# Side-chain swaps in a nanobody directed at BT9727_0768

The surface covered by this nanobody (VHH) was largely helical. It belonged to the UPF0342 protein BT9727_0768 of Bacillus thuringiensis subsp. konkukian, and it mixed phenylalanine, leucine and methionine side chains with glutamines and charged residues. In the starting design, the binder's third complementarity-determining region (CDR3) made most of the contacts, while framework residues lay beside a short target loop and the helix end preceding it.

Target sequence: MTKNIHDVAYELQKAIAENDDFKTLKESYAAVQADAASKNLFDEFRTMQLSLQQKMMQGQEITEEDNQQAQEVVVRIQQDAKITKLMETEQRLNVVIGDVNKIIMKPLEELYSAQQQA

Starting nanobody sequence: QLQLQESGPGLVKPSETLSLTCTVSGGSIRSGHYGWGWIRQPPGKGLEWIGHIDSSGKTIYNPSLENRVTISVDTSKNQFSLKLSSVTAADTAVYYCARALQFAGILVYADVRGQGTLVTVSS

Predicted structure:
Amino acid sequence: MTKNIHDVAYELQKAIAENDDFKTLKESYAAVQADAASKNLFDEFRTMQLSLQQKMMQGQEITEEDNQQAQEVVVRIQQDAKITKLMETEQRLNVVIGDVNKIIMKPLEELYSAQQQA
Amino acid sequence: QLQLQESGPGLVKPSETLSLTCTVSGGSIRSGHYGWGWIRQPPGKGLEWIGHIDSSGKTIYNPSLENRVTISVDTSKNQFSLKLSSVTAADTAVYYCARALQFAGILVYADVRGQGTLVTVSS
Repeated sequence: MTKNIHDVAYELQKAIAENDDFKTLKESYAAVQADAASKNLFDEFRTMQLSLQQKMMQGQEITEEDNQQAQEVVVRIQQDAKITKLMETEQRLNVVIGDVNKIIMKPLEELYSAQQQA
Repeated sequence: QLQLQESGPGLVKPSETLSLTCTVSGGSIRSGHYGWGWIRQPPGKGLEWIGHIDSSGKTIYNPSLENRVTISVDTSKNQFSLKLSSVTAADTAVYYCARALQFAGILVYADVRGQGTLVTVSS
């Protein structure tokens, strides 16, 4: 009997929501939000991150001032234990999600790889 | 200590492919909250982002360069590379490899950068 692909996808969503790395990510995010200094620094980082991404995607030059400001924020980010824990937790979840994506894409990848081989 | 070192030819002829390798030492290229990328600084100009490969393996390129750029990773050698095809004199620049912090799929340049290597495009 063929499983409904969307039903299987919702089972996967539930497994992700119950994943220990996801639970730790939620706790880490809450810890950052609950500490005013960490929250303000994280918000500064996110604002800078989005501004620089916009400049890069529009082909604008990154000035020396932009670079210096980014380095100053990044040094502070790396010294904040709550924020570094948040980033580490996201990293672990990204690995899990990446592995799942590779599994999902395997049939299509195999099809295209066979087409490339003579 | 994490270090990045660019390597490759300093002189490339017009229309050829510029090829650079960045060797990562003191840390793993597989770190998931980082992306790995290339930036350049033409003489007398600011930094221009070329592209990155993120922690999931997805490449993201500067739209003005994307039809000429390939970035790839060799995790077994702890290296990543840049290929920029069909170069002209406008591609003469100091090329830097860089590690960038990633959060929510967004990268920021200013984590760790290599020393830079000058690549001159000339006959």

All structures and binding effects described here were computed, and none was measured. Residues are numbered sequentially along each chain, without an antibody numbering scheme. Each mutant was built from, and compared with, the best design up to that point, called the parent.

## 1. I106M

The bottom line on I106M was that predicted binding was unaffected. The CDR3 isoleucine had rested against target Q49, L50 and Q53, with a backbone hydrogen bond to Q49. Methionine still met Q49 and Q53 but lost the bond and the L50 contact, suggesting some latitude among nonpolar side chains here. The starting design remained the parent.

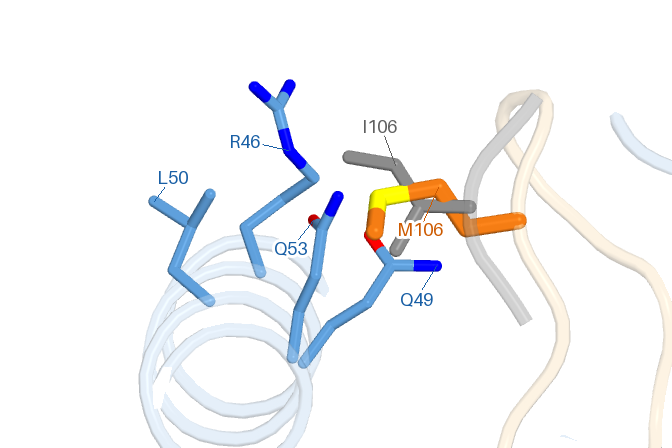
I106M beside target R46, Q49, L50 and Q53, with the old side chain in gray, the new one in orange and target residues in blue. Throughout, dashed lines are the polar contacts of just the one model drawn; the text follows the consensus of the predictions, so the two can differ.

## 2. F103L

The binder bearing F103L was predicted to stick to the target less well than the parent. This CDR3 phenylalanine had nestled among target F42, F45, R46, L86 and E90. The mutant could not be placed reliably on the target, so its contacts were unknown, although leucine may have been too small to replace the ring. The swap was dropped.

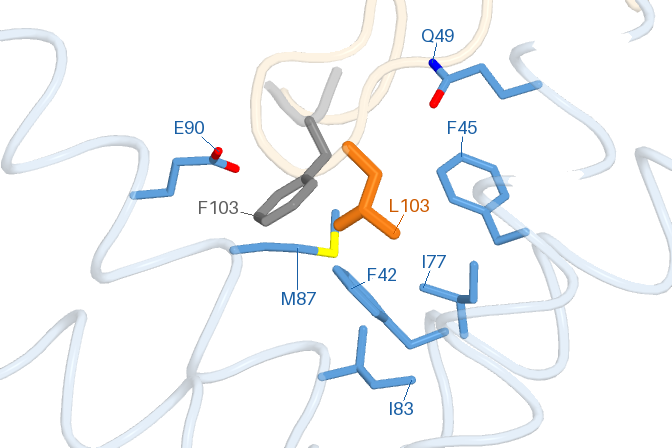
F103L among target F42, F45, Q49, I77, I83, M87 and E90.

## 3. S31T+I106L+A110I

According to the model, S31T+I106L+A110I likely enhanced binding greatly. In CDR1, T31 grazed target V95, where serine had made no steady contact. In CDR3, L106 kept the contacts of isoleucine, and position 110 exchanged contact with target A70 for a backbone hydrogen bond to target N67.

Elsewhere, binder R30 formed a salt bridge with target D99, binder S56 reached target I97, and binder L107 met target M56, although some CDR3 contacts were lost. The gain may have come from this broader footprint, but it could not be assigned to any single swap. This mutant became the parent.

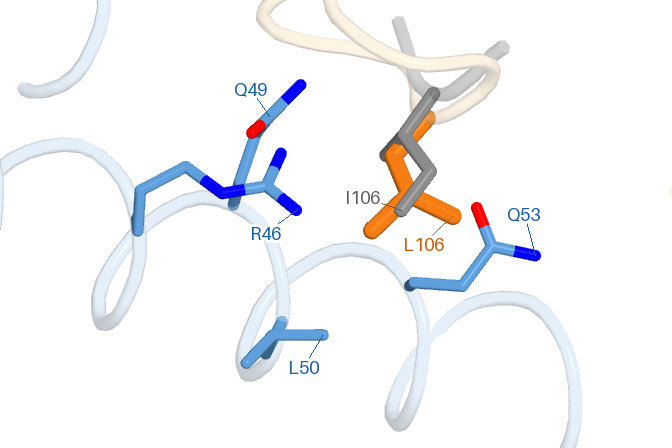
I106L beside target R46, Q49, L50 and Q53.

## 4. H33V

Our calculations indicated that H33V was neutral toward complex formation. Histidine and valine both lay against target Q91 from CDR1, so the imidazole ring appeared dispensable for that contact. A new salt bridge between binder R113 and target E61 brought no net benefit, and the parent was retained.

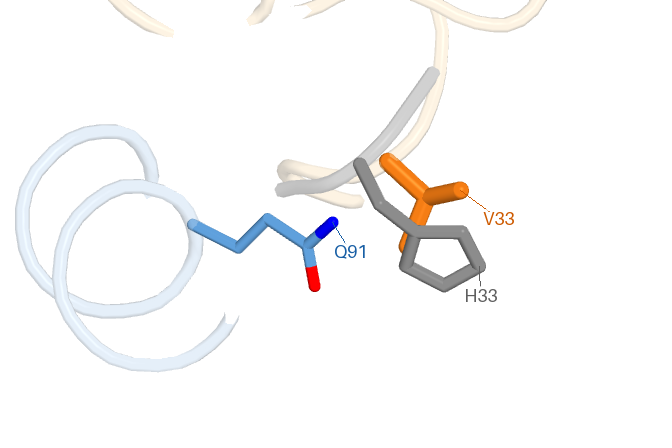
H33V next to target Q91.

## 5. G32H

For G32H, the predicted result was poorer binding. The CDR1 glycine had skirted target Q91, N94 and V95. Histidine settled against Q91, while binder H33 lost that contact and binder R30 lost its salt bridge to target D99. A bulky side chain may have disturbed the close approach of the loop, and the swap was not kept.

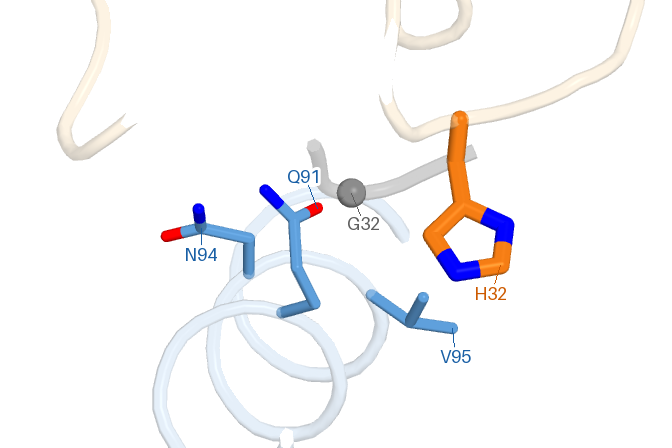
G32H near target Q91, N94 and V95.

## 6. L107Q

With L107Q, the binder was expected to hold the target much more weakly than the parent did. The CDR3 leucine had leaned on target M56, whereas glutamine met target Q49 in a shifted pose that lacked the salt bridge to target D99. A polar amide was probably a poor partner for the nonpolar methionine side chain. Leucine was retained.

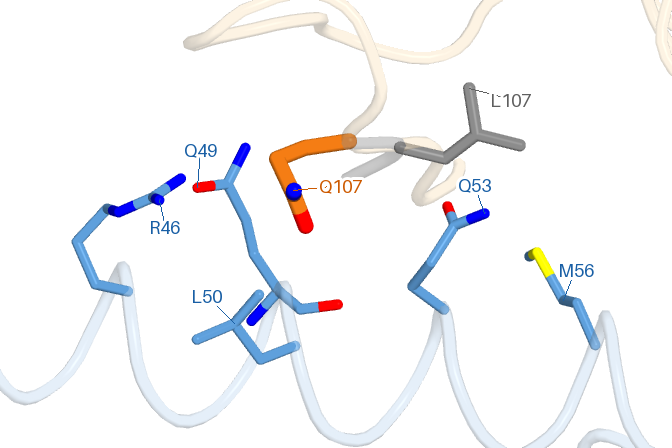
L107Q with target R46, Q49, L50, Q53 and M56.

## 7. L107P

The model suggested that L107P likely diminished binding sharply. Proline made a backbone hydrogen bond to target Q49 but gave up target M56, and the binder shifted, separating its framework W49 from target M57. Proline has little reach and restricts the backbone, either of which could have unsettled CDR3. The parent was unchanged.

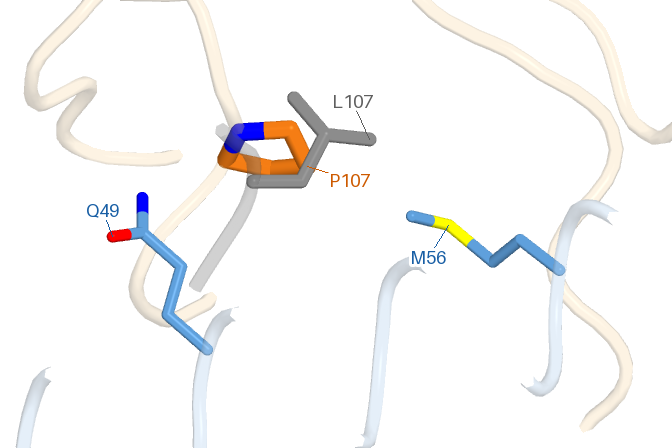
L107P with target Q49 and M56.

## 8. R30T

In our calculations, R30T disfavored complex formation. The CDR1 arginine had lain along target V95 and paired with target D99, while threonine made no lasting contact. A short, neutral side chain presumably lacked both the reach and the charge to engage the aspartate. Arginine stayed in place.

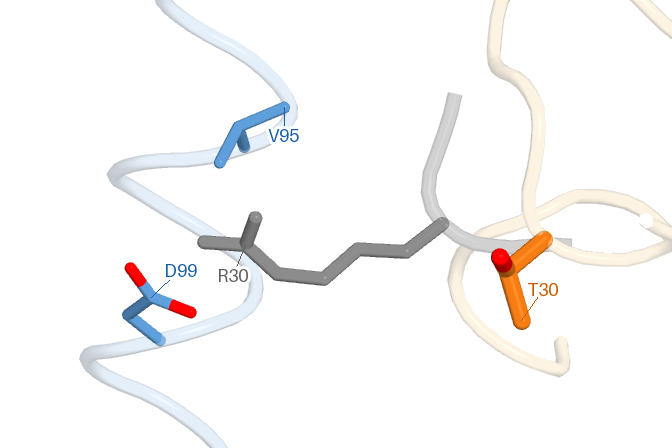
R30T near target V95 and D99.

## 9. R30T+H33N+A104S

The net prediction for R30T+H33N+A104S was weaker binding. Binder T30 again lost target V95 and D99, while N33 kept the histidine's contact with target Q91. In CDR3, S104 hydrogen-bonded to target E90, which alanine had only brushed. The decline was consistent with that of R30T alone, although the separate effects of the other swaps were unresolved here. The combination was set aside.

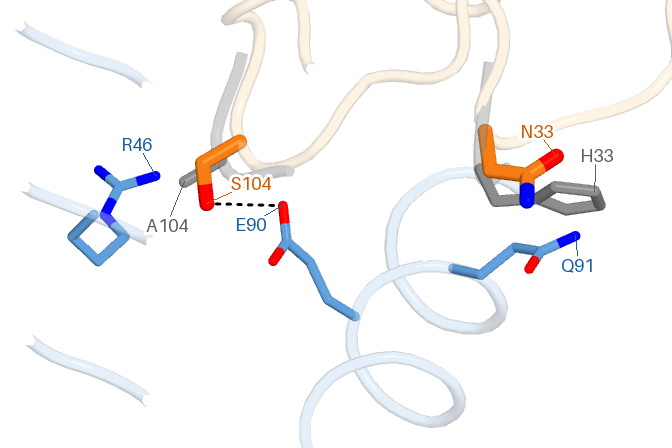
A104S and H33N with target R46, E90 and Q91.

## 10. H33R+Y61M+I110Y

The binder carrying H33R+Y61M+I110Y was predicted to adhere far less well than the parent. Binder R33 still met target Q91, and M61 in CDR2 remained at the fringe of target M57. Binder Y110 kept the backbone bond to target N67 and reached target M56, which binder L107 lost.

Binder R30 also left target D99 and approached the like-charged target K102. Competition for M56 and charge repulsion were both plausible causes, but no swap could be singled out. None was carried forward.

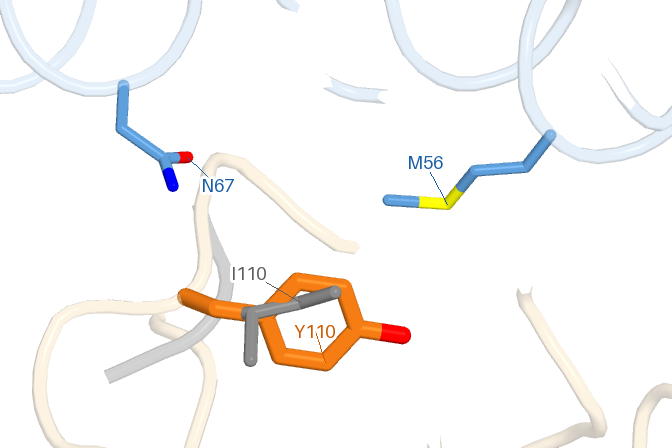
I110Y beside target M56 and N67.

## 11. L107T

From what the model showed, L107T likely reduced binding. Threonine lost the leucine's contact with target M56 and only skimmed target Q53. The pose shifted, again taking binder R30 from target D99 toward K102. As with glutamine, a polar side chain seemed unable to hold this part of CDR3 against the methionine, and the parent stood.

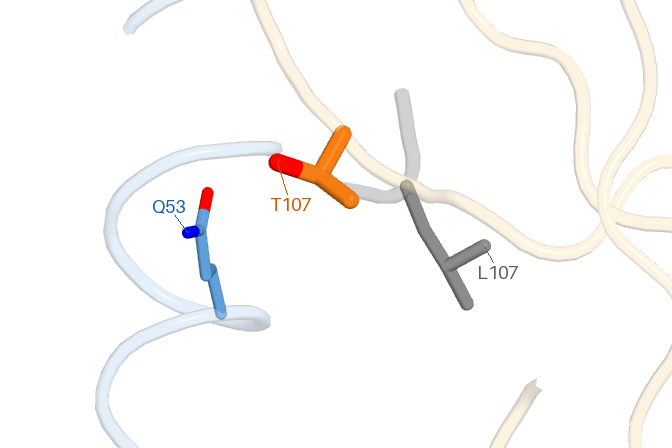
L107T near target Q53, with the old binder laid onto the new pose.

## 12. L107V

Our calculations indicated that L107V made complex formation less favorable. Valine preserved the contact with target M56, yet binder L106 lost target L50 and binder R30 lost its salt bridge. Nonpolar character alone therefore seemed insufficient, and the longer reach of leucine may have set the spacing for neighboring contacts. The swap was discarded.

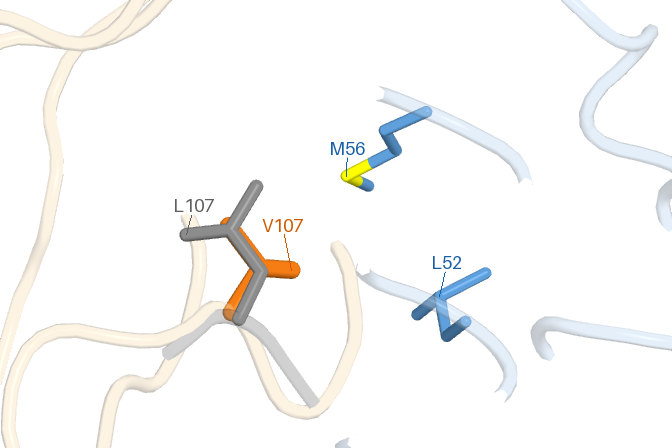
L107V beside target L52 and M56.

## 13. F103W

On balance, F103W left predicted binding about the same. Tryptophan occupied much the same site by target F42 and F45, losing target L86 but adding a hydrogen bond to the backbone of target M87. The site evidently tolerated a larger aromatic ring. New contacts from binder H33 and S56 may have helped offset the loss of the salt bridge to target D99. The parent kept its phenylalanine.

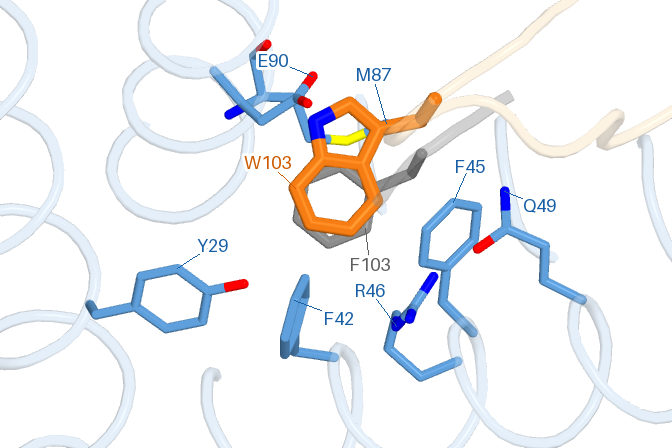
F103W among target Y29, F42, F45, R46, Q49, M87 and E90.

## 14. H33N

The binder bearing H33N was computed to stick to the target better than the parent. Asparagine lay against target Q91, as histidine and valine had, so the local contacts did not explain the gain. The added interaction was in CDR3, where binder A104 regained a backbone hydrogen bond to target E90, possibly through a small adjustment of the loops. This mutant became the parent.

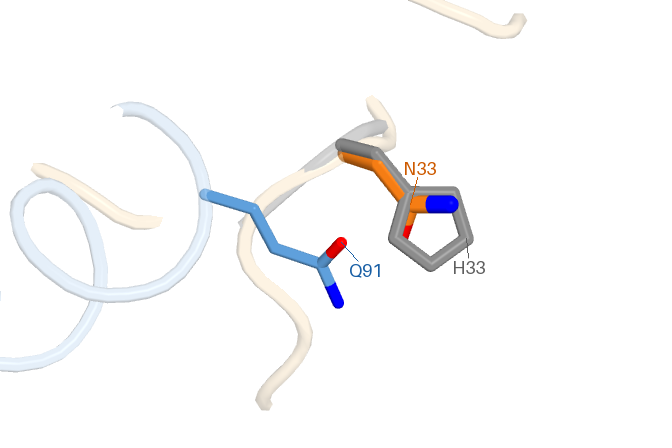
H33N next to target Q91.

## 15. L106M+Y109P+I110V

By the model's account, L106M+Y109P+I110V likely weakened binding severely. Binder Y109 had spread across target N67, A70, Q71 and V74, whereas proline met target L52 and M56 in a shifted pose. Binder M106 lost target Q53, and V110 lacked the backbone bond to target N67. Replacing a broad ring with proline was a plausible source of disruption, but that swap was not tested alone. The parent was retained.

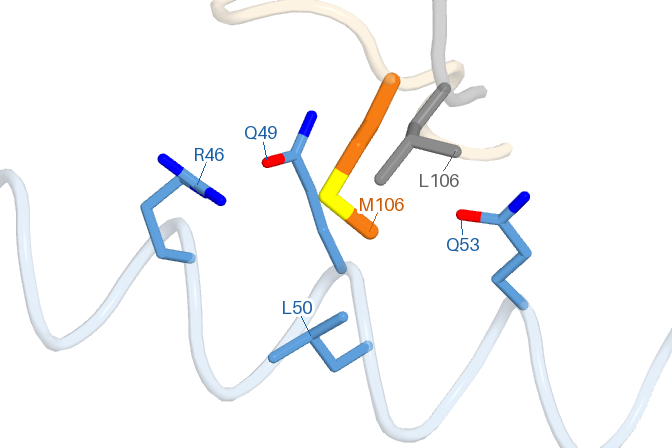
L106M beside target R46, Q49, L50 and Q53.

## 16. A104G+Y109F+I110V

The calculations suggested that A104G+Y109F+I110V disfavored association with the target. Each swapped CDR3 residue kept its predecessor's contacts, including those of the ring at 109. The losses lay elsewhere, between binder G32 and target N94, binder S56 and target I97, and binder L106 and target L50. Smaller side chains and a more flexible glycine might have loosened the loop, though the contacts did not identify a responsible swap. The mutant was not kept.

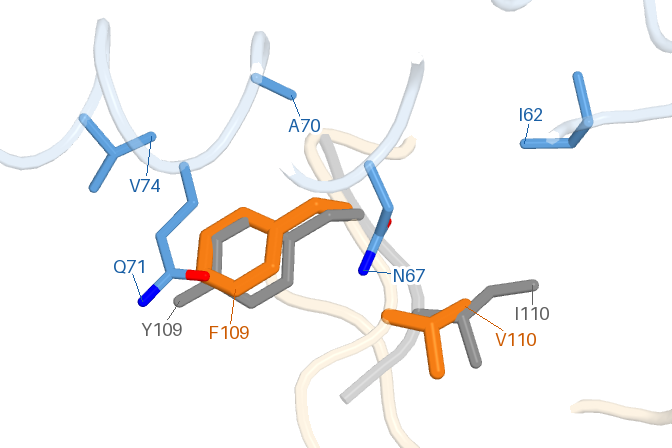
Y109F and I110V with target I62, N67, A70, Q71 and V74.

## 17. T31Y+I60Q+L107V

The bottom line on T31Y+I60Q+L107V was poorer predicted binding. Binder Y31 found no steady partner, Q60 in CDR2 gained a hydrogen bond to target Q53, and V107 touched target L52 as well as M56. The salt bridge to target D99 and binder S56's contact with target I97 disappeared, as they had with L107V alone. That swap may thus have contributed, and the parent was unchanged.

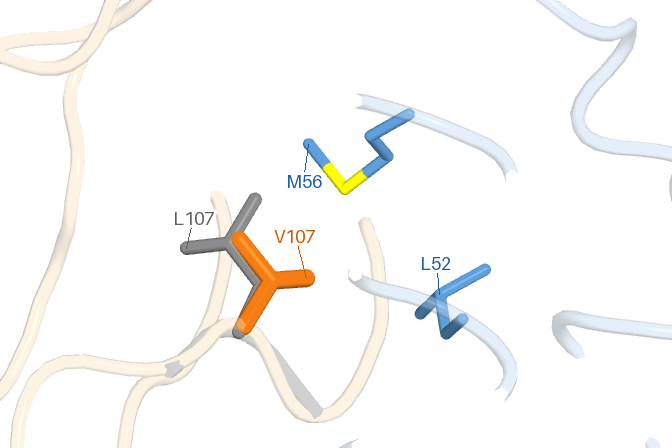
L107V with target L52 and M56.

## 18. L106Q

With L106Q, the binder was predicted to grip the target far less well than the parent. Glutamine kept the backbone bond to target Q49 and added a hydrogen bond to target Q53, but lost the leucine's packing against Q49 and L50. Because methionine had earlier lost L50 at no apparent cost, that contact alone was an unlikely explanation. More probably, the new bond did not repay the cost of removing water from a polar amide. Leucine was kept.

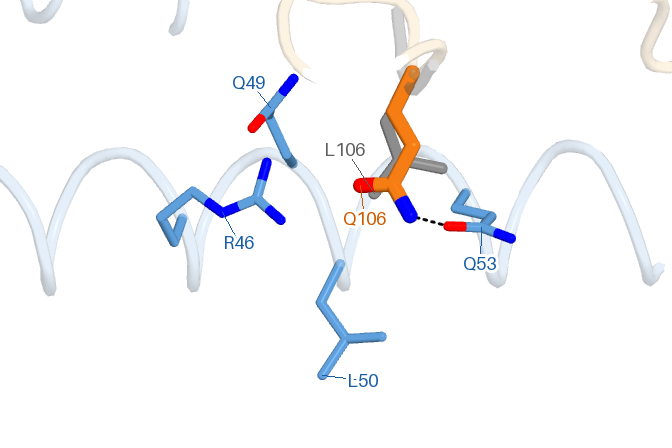
L106Q beside target R46, Q49, L50 and Q53.

## 19. S56I

According to the model, S56I likely enhanced binding. The CDR2 serine had touched target I97 and made a backbone hydrogen bond to target N101. Isoleucine preserved both interactions and also reached target N94. A larger nonpolar side chain probably covered this stretch of helix more fully, outweighing the contacts lost by binder L101 and V108. The swap was carried forward.

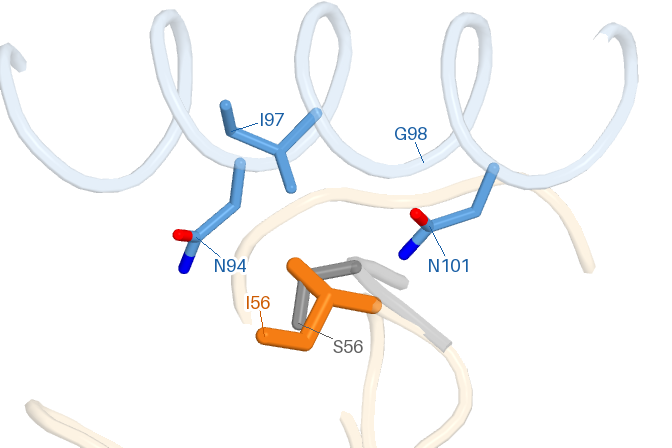
S56I among target N94, I97, G98 and N101.

## The resulting design and the preferences of the target

The best design overall was mutant 19, which carried S31T+H33N+S56I+I106L+A110I. Its interface was modelled with confidence, and it was predicted to bind far better than the starting design.

Final nanobody sequence: QLQLQESGPGLVKPSETLSLTCTVSGGSIRTGNYGWGWIRQPPGKGLEWIGHIDSIGKTIYNPSLENRVTISVDTSKNQFSLKLSSVTAADTAVYYCARALQFAGLLVYIDVRGQGTLVTVSS

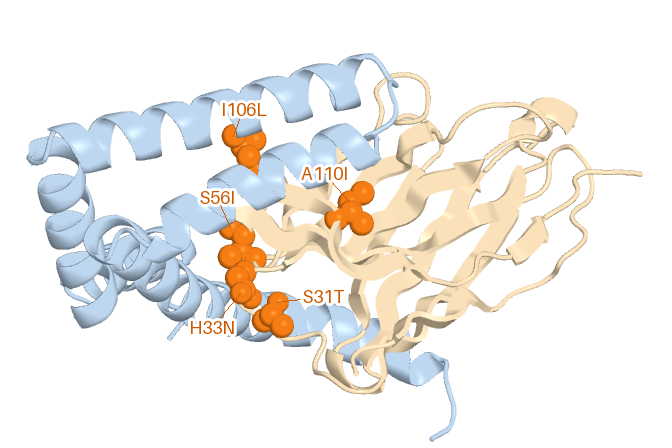
The whole final complex, with the target in pale blue, the binder in pale orange and the side chains that differ from the start as orange spheres.

The predictions favored a nonpolar CDR3 as the core of the interface. Binder position 103 suited an aromatic ring, either phenylalanine or tryptophan, beside target F42 and F45. Position 106 accepted isoleucine, leucine or methionine against target Q49 and Q53, whereas position 107 preferred leucine against target M56 to every alternative tried. Binder Y109 and I110 engaged the target helix around N67, although these positions were varied only in combination. Binder W49, I60 and P63 added cover over target M57.

Around that core, the predictions favored a long, positive side chain at binder position 30 facing target D99, glycine at 32, asparagine at 33, and isoleucine at 56 against target N94 and I97. They disfavored glutamine at 106, polar or shorter side chains and proline at 107, loss of the ring at 103, and bulk at 32. An added hydrogen bond was no assurance of better predicted binding, particularly when it came at the expense of nonpolar packing.